# Editing a nanobody against a MoaD/ThiS family protein

Target, a MoaD/ThiS family protein from a Deltaproteobacteria bacterium (possibly one domain of it): MARVRVKLAGMIERRMVNQVYEEELEKELRLKELFERLDKKGGRSKRYFKQMLKLPIQPVLLINGEQSDLPEALEKVVKDGDEIALLMPMAGG

Starting nanobody, numbered sequentially from its first residue: DVQLQESGGGLVQAGGSLRLSCAASGSLVLFKSVGWWRQAPGKEREFVARIDFFGKIKLADSVKGRFTISIDSAENTLALQMNRLKPEDTAVYYCFAYDGDTYWGQGTQVTVSS

In silico complex, binder last:
């Protein structure tokens, strides 16, 4: 069982999104599967992880504070204690 | 829906070369990236190479200097030229395309004998 924390933040279609999730994983999940699980919790119209990954400008993915490459990192298995952030960089910030 | 089909795998002696191809039903140059992963028996799937929308290439450290990735946009095929093959390169090689979702081919076996 893994406990993980996920942050999703940035501008999606002119709307600022800032979400924090805390999850307990009873089975091994790849990062992409974790994102799909979190999107399902938000309902059909609120697939923020999918939306952010589909944007023309690629988001920044941090795993435990270190930037990870897309799409490679989506295939990595999530580990207990992982802190994951999917962020859309903001101008002037 | 994107369909990907690998070809060119086979048996080769160490030090030899193989060229893998991946044919796609959709235009490869329109994806955020396309590339290759591999999986050896009993091991996790391993990144090999990708080429992104702007033509920027990333190679895994284990294959740098030996493998070359390219796209033939006229034929809509992705290629992986593998030179100076080693037994540790033995694996099933998978083509992928990425647009926020990842699409995979069926895989092609590469076996490098001593």
């Amino acid at each position: 069982m893994a406990r993980v924390r996920v942050k999703l933040a940035g501008m999606i279609e002119r709307r600022m999104v800032n979400q924090v999730y805390e999850e307990e994983l009873e089975k091994e999940l790849r990062l992409k599967e974790l994102f799909e699980r979190l999107d399902k919790k938000g309902g059909r119209s609120k697939r923020y992880f999918k939306q952010m990954l589909k944007l023309p400008i690629q988001p920044v993915l941090l795993i435990n504070g270190e930037q990870s490459d897309l799409p490679e990192a989506l295939e990595k298995v999530v580990k207990d204690g992982d802190e994951i952030a999917l962020l859309m960089p903001m101008a002037g910030g | 829906d994107v369909q990907l089909q690998e070809s060119g795998g086979g048996l080769v002696q160490a030090g030899g070369s193989l060229r893998l191809s991946c044919a796609a039903s959709g235009s490869l140059v329109l994806f955020k990236s396309v590339g290759w992963w591999r999986q050896a028996p009993g091991k996790e799937r391993e990144f090999v190479a990708r080429i992104d929308f702007f033509g920027k290439i990333k190679l895994a450290d284990s294959v740098k200097g030996r493998f070359t990735i390219s796209i033939d946009s006229a034929e809509n095929t992705l290629a992986l030229q593998m030179n100076r093959l080693k037994p540790e390169d033995t694996a099933v090689y998978y083509c992928f395309a990425y647009d926020g979702d990842t699409y995979w081919g069926q895989g092609t076996q590469v076996t490098v004998s001593s």

Every structure and binding effect here is computed, not measured, and may be mistaken.

## K32->F with F96->Y

Q: In the starting design, K32 in CDR1 hydrogen-bonds through its side chain to the backbone of the target's L53 and L55. F96 in CDR3 rests against the target's P71. What happens when K32 becomes phenylalanine and F96 becomes tyrosine?

A: The variant is predicted to bind worse, so the starting design remains the running best. The model finds no reliable placement for either new side chain. Phenylalanine cannot replace lysine's side-chain hydrogen bonds, which may matter, but the two edits cannot be separated.

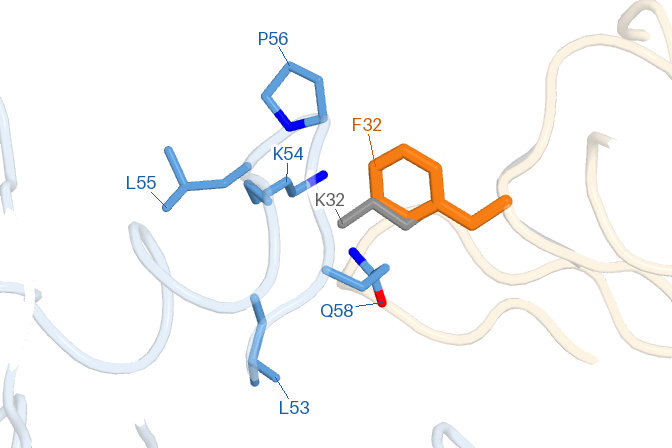
Close-up of K32->F near the target's L53, K54, L55, P56 and Q58, with the old side chain gray, the new one orange and the target's residues blue. Only one of the repeated predictions is pictured each time, with dashes for its possible hydrogen bonds; the text goes by what most predictions agree on, which may be fewer bonds.

## R50->Y, F96->W and D99->S

Q: R50 in CDR2 lies along the target's E72 and forms a salt bridge with it, while D99 in CDR3 forms one with the target's K54. F96 touches the target's P71. How does the design respond to tyrosine at 50, tryptophan at 96 and serine at 99?

A: The predicted effect is negative, and the running best is unchanged. No trustworthy pose emerges for the new residues. A likely reason is charge: tyrosine and serine are both neutral, so neither can keep its salt bridge.

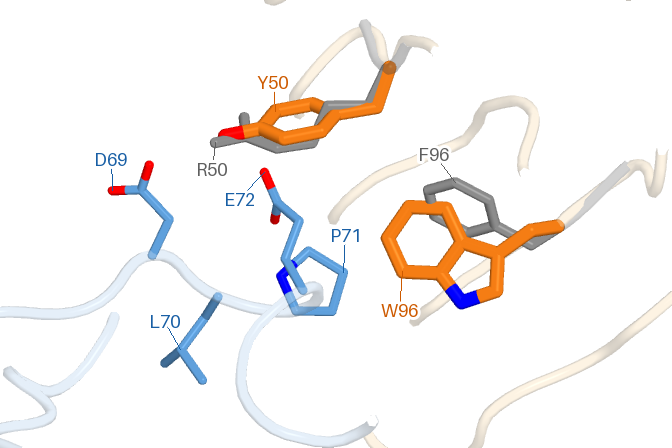
Close-up of R50->Y and F96->W, laid onto the earlier design's pose, with the target's D69, L70, P71 and E72.

## R50->Y with D99->S

Q: Here F96 stays, and only the two charged residues change. R50 still starts out paired with the target's E72, and D99 with the target's K54. Does the pair of edits fare differently without tryptophan at 96?

A: It does not: this variant also underperforms in silico, and the running best stands. Again the new contacts cannot be read with confidence. Tryptophan is therefore not needed for the loss, and the two missing charges remain the likelier cause, though either edit could dominate.

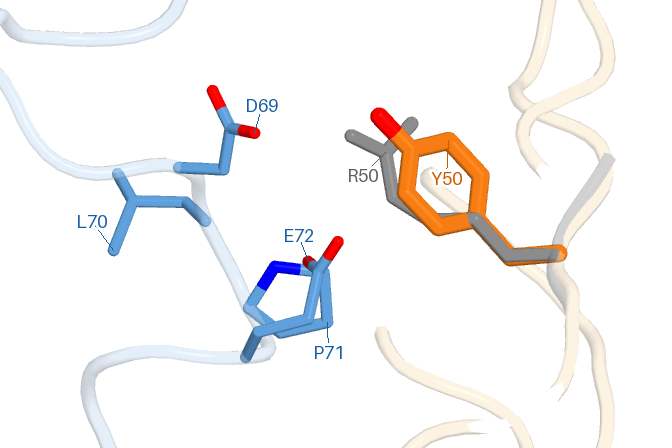
Close-up of R50->Y, laid onto the earlier design's pose, with the target's D69, L70, P71 and E72.

## F96->Y with Y103->H

Q: F96 sits against the target's P71, and Y103, near the end of CDR3, has only a slight contact with the target's K54. What do tyrosine at 96 and histidine at 103 do together?

A: Affinity is expected to be reduced, and the running best is kept. The model is unsure where both side chains go. The contacts do not explain this result, since one edit is conservative and the other replaces a residue with little contact to lose.

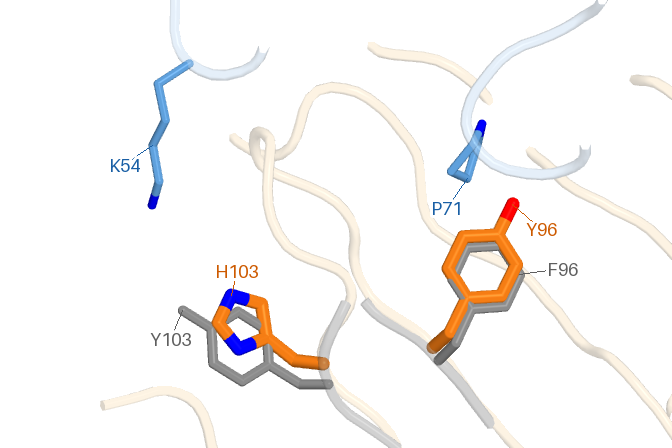
Close-up of F96->Y and Y103->H near the target's K54 and P71.

## Y98->M with Y103->K

Q: Y98 in CDR3 covers the target's P71 and L74, and Y103 grazes the target's K54. How does the interface take methionine at 98 and lysine at 103?

A: By the score this variant is inferior, and it is not carried forward. Its pose is too uncertain to list new contacts. Methionine lacks tyrosine's ring and hydroxyl, and a lysine near the target's K54 brings like charges together; either could contribute.

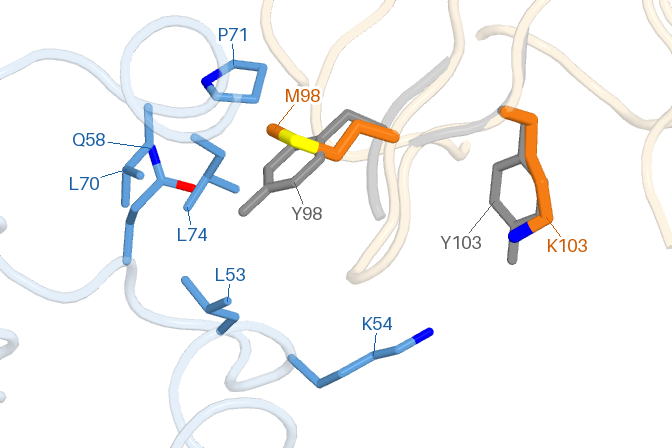
Close-up of Y98->M and Y103->K, laid onto the earlier design's pose, with the target's L53, K54, Q58, L70, P71 and L74.

## F96->L with Y98->N

Q: Two nearby CDR3 aromatics, F96 and Y98, both meet the target's P71, and Y98 also reaches the target's L74. Can leucine at 96 and asparagine at 98 stand in for them?

A: The variant is predicted to bind worse than the running best, which stays in place. Neither replacement settles into a dependable position. Probably the loss of two aromatic rings leaves less surface for the target's proline and leucine, though the share of each edit is unknown.

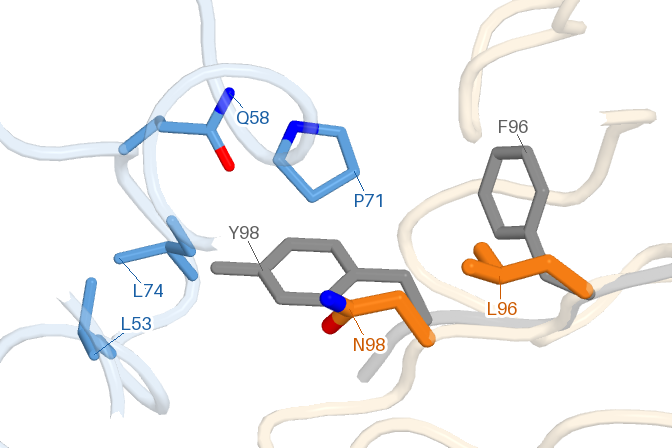
Close-up of F96->L and Y98->N, laid onto the earlier design's pose, with the target's L53, Q58, P71 and L74.

## R50->Y, G100->D and D101->Q

Q: R50 is paired with the target's E72. In CDR3, G100 lightly meets the target's L53 and K54, and D101 forms salt bridges with the target's K50 and K54. What follows from tyrosine at 50, aspartate at 100 and glutamine at 101?

A: This one is expected to lower affinity, leaving the running best as it was. The modelled contacts are unreliable once more. Position 100 gains a negative charge, but 50 and 101 each lose the charge that served a salt bridge, which is the likeliest weakness.

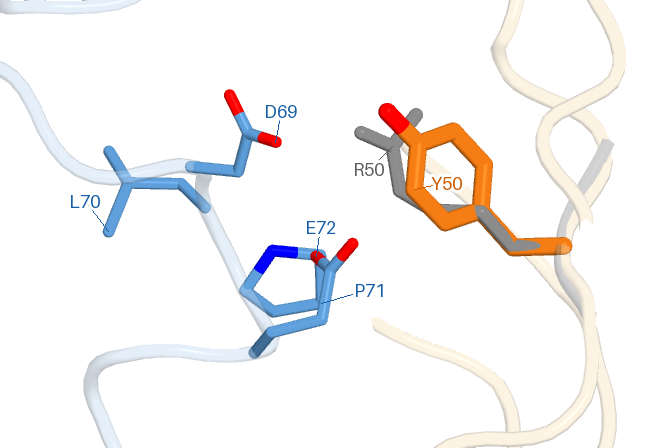
Close-up of R50->Y, laid onto the earlier design's pose, with the target's D69, L70, P71 and E72.

## S33->A, G100->D and D101->K

Q: S33 in CDR1 has a marginal contact with the target's P71, G100 a light one with the target's L53 and K54, and D101 bridges to the target's K50 and K54. What if they become alanine, aspartate and lysine?

A: The variant underperforms in silico, and the running best holds. No firm pose is available. Lysine at 101 reverses the charge facing two target lysines, so repulsion is a reasonable suspect, with the other two edits unresolved.

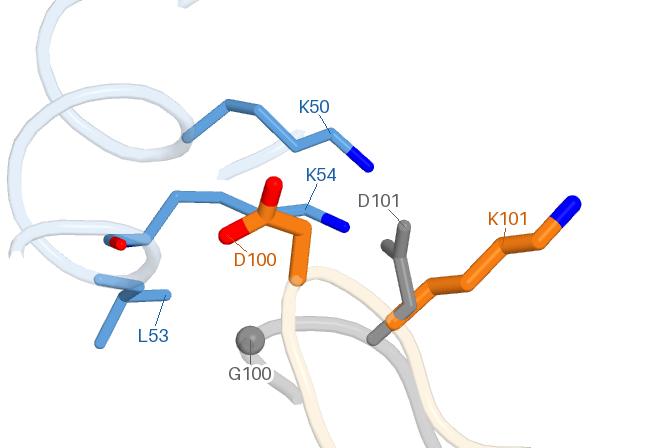
Close-up of G100->D and D101->K, laid onto the earlier design's pose, with the target's K50, L53 and K54.

## Y98->M with G100->A

Q: Y98 rests on the target's P71 and L74, while G100 skims the target's L53 and K54. How do methionine at 98 and alanine at 100 compare?

A: The predicted effect is negative, so neither edit is kept. The new side chains cannot be placed with assurance. Methionine again gives up the ring and hydroxyl of tyrosine, and alanine adds a little bulk that glycine lacks; the contacts cannot settle which matters more.

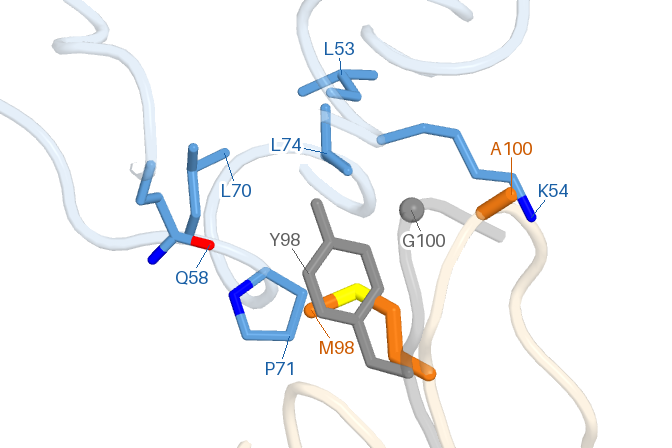
Close-up of Y98->M and G100->A, laid onto the earlier design's pose, with the target's L53, K54, Q58, L70, P71 and L74.

## Y98->W with D99->E

Q: These edits preserve general character: tryptophan keeps an aromatic at 98, against the target's P71 and L74, and glutamate keeps the negative charge at 99, opposite the target's K54. Is that enough?

A: Apparently not, as the variant is inferior by the score and the running best remains. Its contacts are not modelled with confidence. Both new side chains are larger than the old ones, so a poorer fit is plausible.

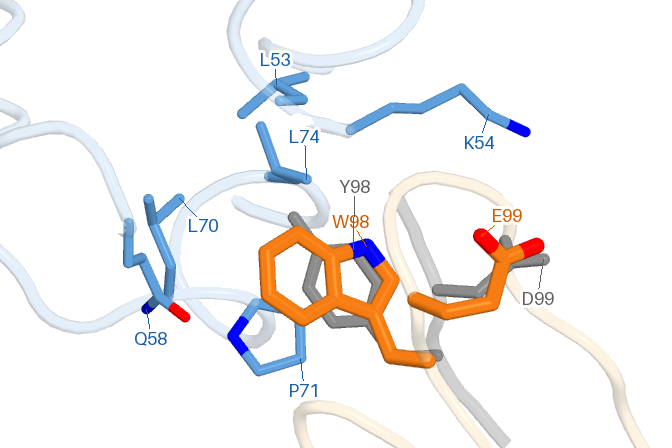
Close-up of Y98->W and D99->E near the target's L53, K54, Q58, L70, P71 and L74.

## R50->K, F96->E and Y98->R

Q: R50 pairs with the target's E72, F96 touches the target's P71, and Y98 covers the target's P71 and L74. What do lysine, glutamate and arginine do in their places?

A: Together they are predicted to weaken binding, and the running best is untouched. The pose is not dependable. Lysine keeps the positive charge at 50, so the more likely trouble is the swap of two aromatics for charged side chains beside proline and leucine.

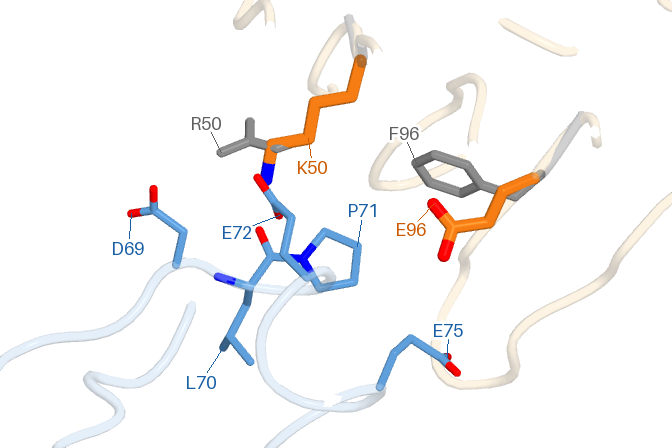
Close-up of R50->K and F96->E, laid onto the earlier design's pose, with the target's D69, L70, P71, E72 and E75.

## F31->L, F53->R and F96->Y

Q: F31 in CDR1 and F53 in CDR2 make no lasting contact with the target, while F96 rests on the target's P71. What changes with leucine at 31, arginine at 53 and tyrosine at 96?

A: The variant is superior by a large margin in the predictions and becomes the running best. R53 now hydrogen-bonds through its side chain to the backbone of the target's P56, and Y96 keeps its place on P71. L31 still touches nothing steadily, and the binder's K58 loses its salt bridge with the target's E72. The new polar contact from R53 is a likely help, but no variant isolates it.

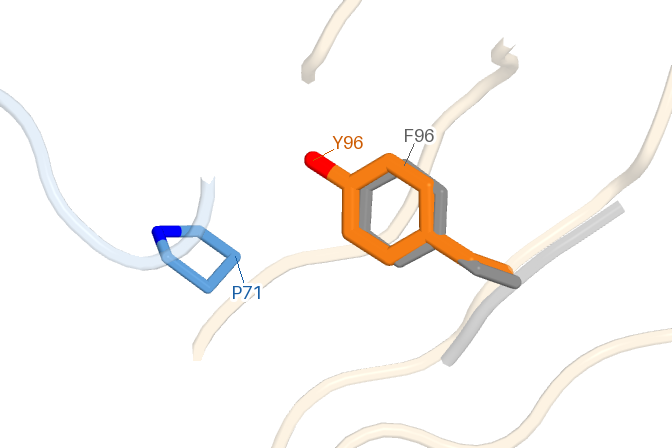
Close-up of F96->Y near the target's P71.

## S33->L with Y96->H

Q: On the new running best, S33 only brushes the target's P71, whereas Y96 sits firmly against it. What if leucine takes position 33 and histidine takes 96?

A: Affinity is expected to fall sharply, and the running best is retained. L33 now presses on P71, while H96 hardly meets it. The gain at 33 does not appear to make up for the weaker contact at 96, perhaps because histidine is smaller and more polar than tyrosine.

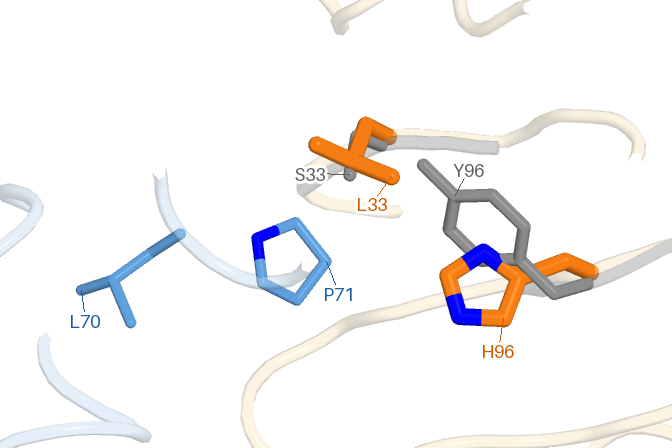
Close-up of S33->L and Y96->H near the target's L70 and P71.

## K32->L with Y98->I

Q: K32 now lies along the target's K54 as well as hydrogen-bonding to the backbone of the target's L53 and L55. Y98 still covers the target's P71 and L74. How do leucine at 32 and isoleucine at 98 perform?

A: Far worse in the predictions, so the running best carries on. The model offers no credible pose. Both replacements are purely greasy: leucine cannot make the lysine's hydrogen bonds, and isoleucine has no aromatic ring. Which loss weighs more is unclear.

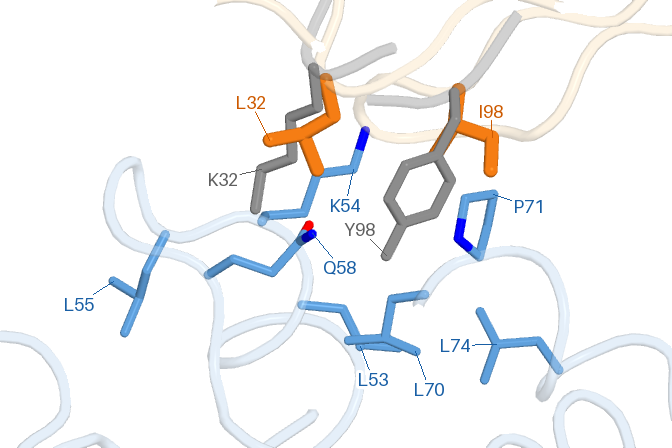
Close-up of K32->L and Y98->I, laid onto the earlier design's pose, with the target's L53, K54, L55, Q58, L70, P71 and L74.

## Y96->I with D99->A

Q: Y96 rests on the target's P71, and D99 holds a salt bridge with the target's K54. What becomes of the design with isoleucine at 96 and alanine at 99?

A: It underperforms in silico by a wide margin, and nothing is carried forward. Neither new residue has a reliable position. Alanine has no charge to offer K54, a probable part of the loss, along with the missing ring at 96.

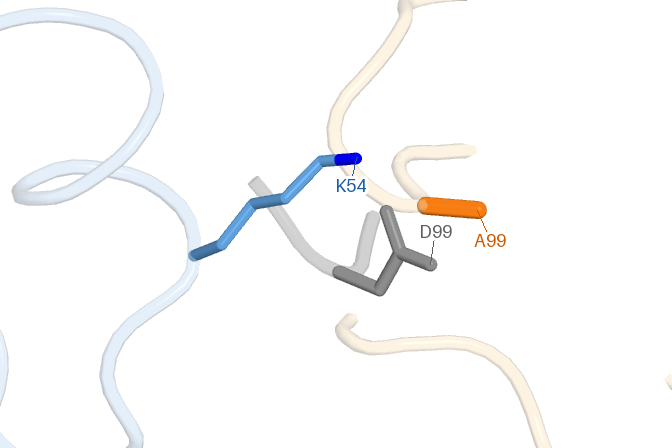
Close-up of D99->A near the target's K54.

## L28->I with K32->N

Q: L28 in CDR1 has no lasting contact with the target. K32 hydrogen-bonds to the backbone of the target's L53 and L55 and lies against the target's K54. What do isoleucine at 28 and asparagine at 32 bring?

A: The predicted effect is positive, and this variant becomes the running best. N32 keeps the hydrogen bond to the backbone of L55 but not the one to L53; I28 remains out of contact. Elsewhere, Y98 gains a hydrogen bond and closer contact with the target's Q58, and the backbone of D99 hydrogen-bonds to K54. These added polar contacts may be what helps, though neither edit can be credited alone.

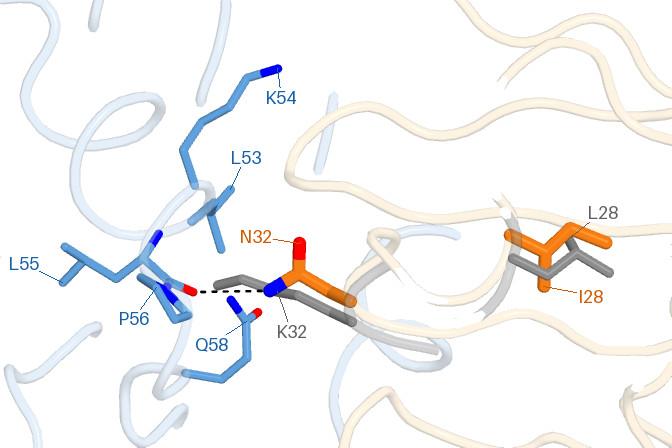
Close-up of L28->I and K32->N near the target's L53, K54, L55, P56 and Q58.

## V29->L with N32->F

Q: V29 in CDR1 does not contact the target steadily, and N32 hydrogen-bonds to the backbone of the target's L55. Phenylalanine now returns to position 32, in a changed background, with leucine at 29. How does it do?

A: This time the variant outperforms the running best in silico and replaces it. F32 gives up the hydrogen bond but spreads over the target's K54, L55, P56 and Q58, while L29 stays out of contact. R53 also gains a hydrogen bond to the backbone of P56. The broad aromatic surface of F32 is the likely benefit, though V29->L came with it.

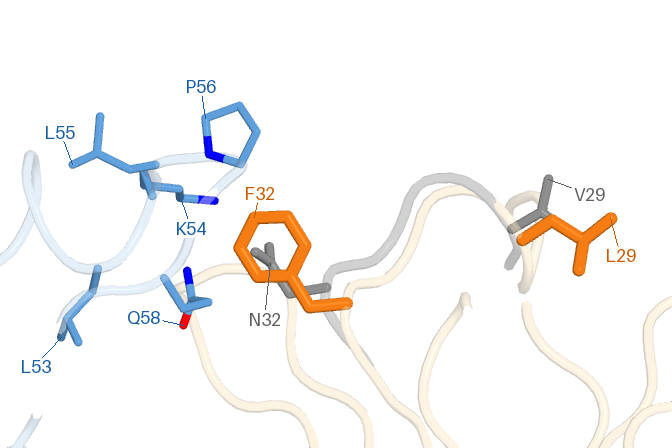
Close-up of V29->L and N32->F near the target's L53, K54, L55, P56 and Q58.

## Y98->V, D101->Y and T102->W

Q: Y98 hydrogen-bonds to the target's Q58 and also covers P71 and L74. D101 bridges to the target's K50 and K54, and T102 hydrogen-bonds to the target's K32. What happens with valine, tyrosine and tryptophan in these CDR3 positions?

A: The variant is predicted to bind much worse, and the running best stays. Its new contacts are not reliably modelled. Valine cannot hydrogen-bond through its side chain, and tyrosine lacks the negative charge of D101, so lost polar and charged contacts are a fair inference.

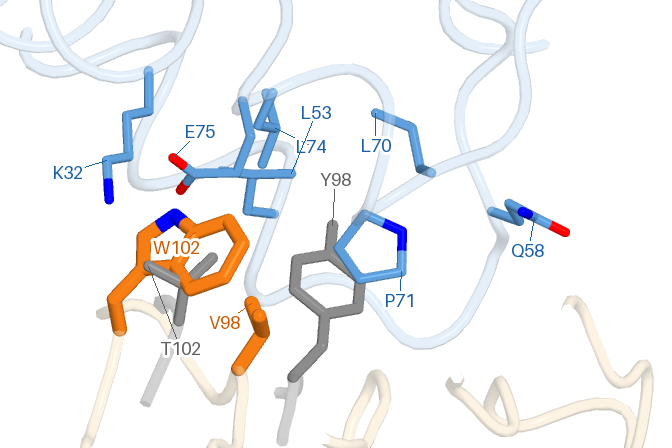
Close-up of Y98->V and T102->W near the target's K32, L53, Q58, L70, P71, L74 and E75.

## The overall best design

The running best after V29->L with N32->F is the overall best, and is predicted to bind far better than the starting design. It carries L28->I, V29->L, F31->L, K32->F, F53->R and F96->Y: DVQLQESGGGLVQAGGSLRLSCAASGSILLLFSVGWWRQAPGKEREFVARIDRFGKIKLADSVKGRFTISIDSAENTLALQMNRLKPEDTAVYYCYAYDGDTYWGQGTQVTVSS

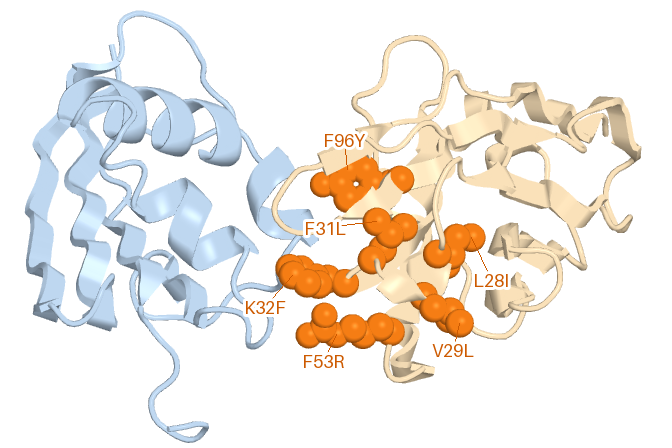
The whole final complex, with the target pale blue, the binder pale orange and the side chains that differ from the start shown as orange spheres.

## What this target wants from a binder

The predictions favor a binder that complements the target's charges and lays aromatic rings against its prolines, P56 and P71. In CDR3, they favor acids at 99 and 101, facing the target's K54 and K50. Every variant that changed either aspartate did worse, even with glutamate at 99, though always alongside other edits. In CDR2, a positive charge at 50 suits the target's E72 and D69, with arginine the residue to keep; K58, never edited, pairs with D69.

Tyrosine is the favored choice at 98, where ring and hydroxyl serve the target's P71, L74 and Q58. All six replacements tried there came in losing combinations. Tyrosine at 96 also looks suitable against P71 and E75, but it lost in two early pairings, so its value seems to depend on its partners.

Position 32 favors a broad aromatic over the target's K54, L55, P56 and Q58, again depending on background, since phenylalanine lost there at first. Arginine at 53 adds a contact with the backbone of P56, supported by one combined variant.

What to avoid, on this evidence, is positive charge aimed at the target's K50 and K54, loss of the arginine at 50, and small or purely aliphatic side chains at 96 and 98. Glycine at 100 is also best left alone, though no variant tests it by itself.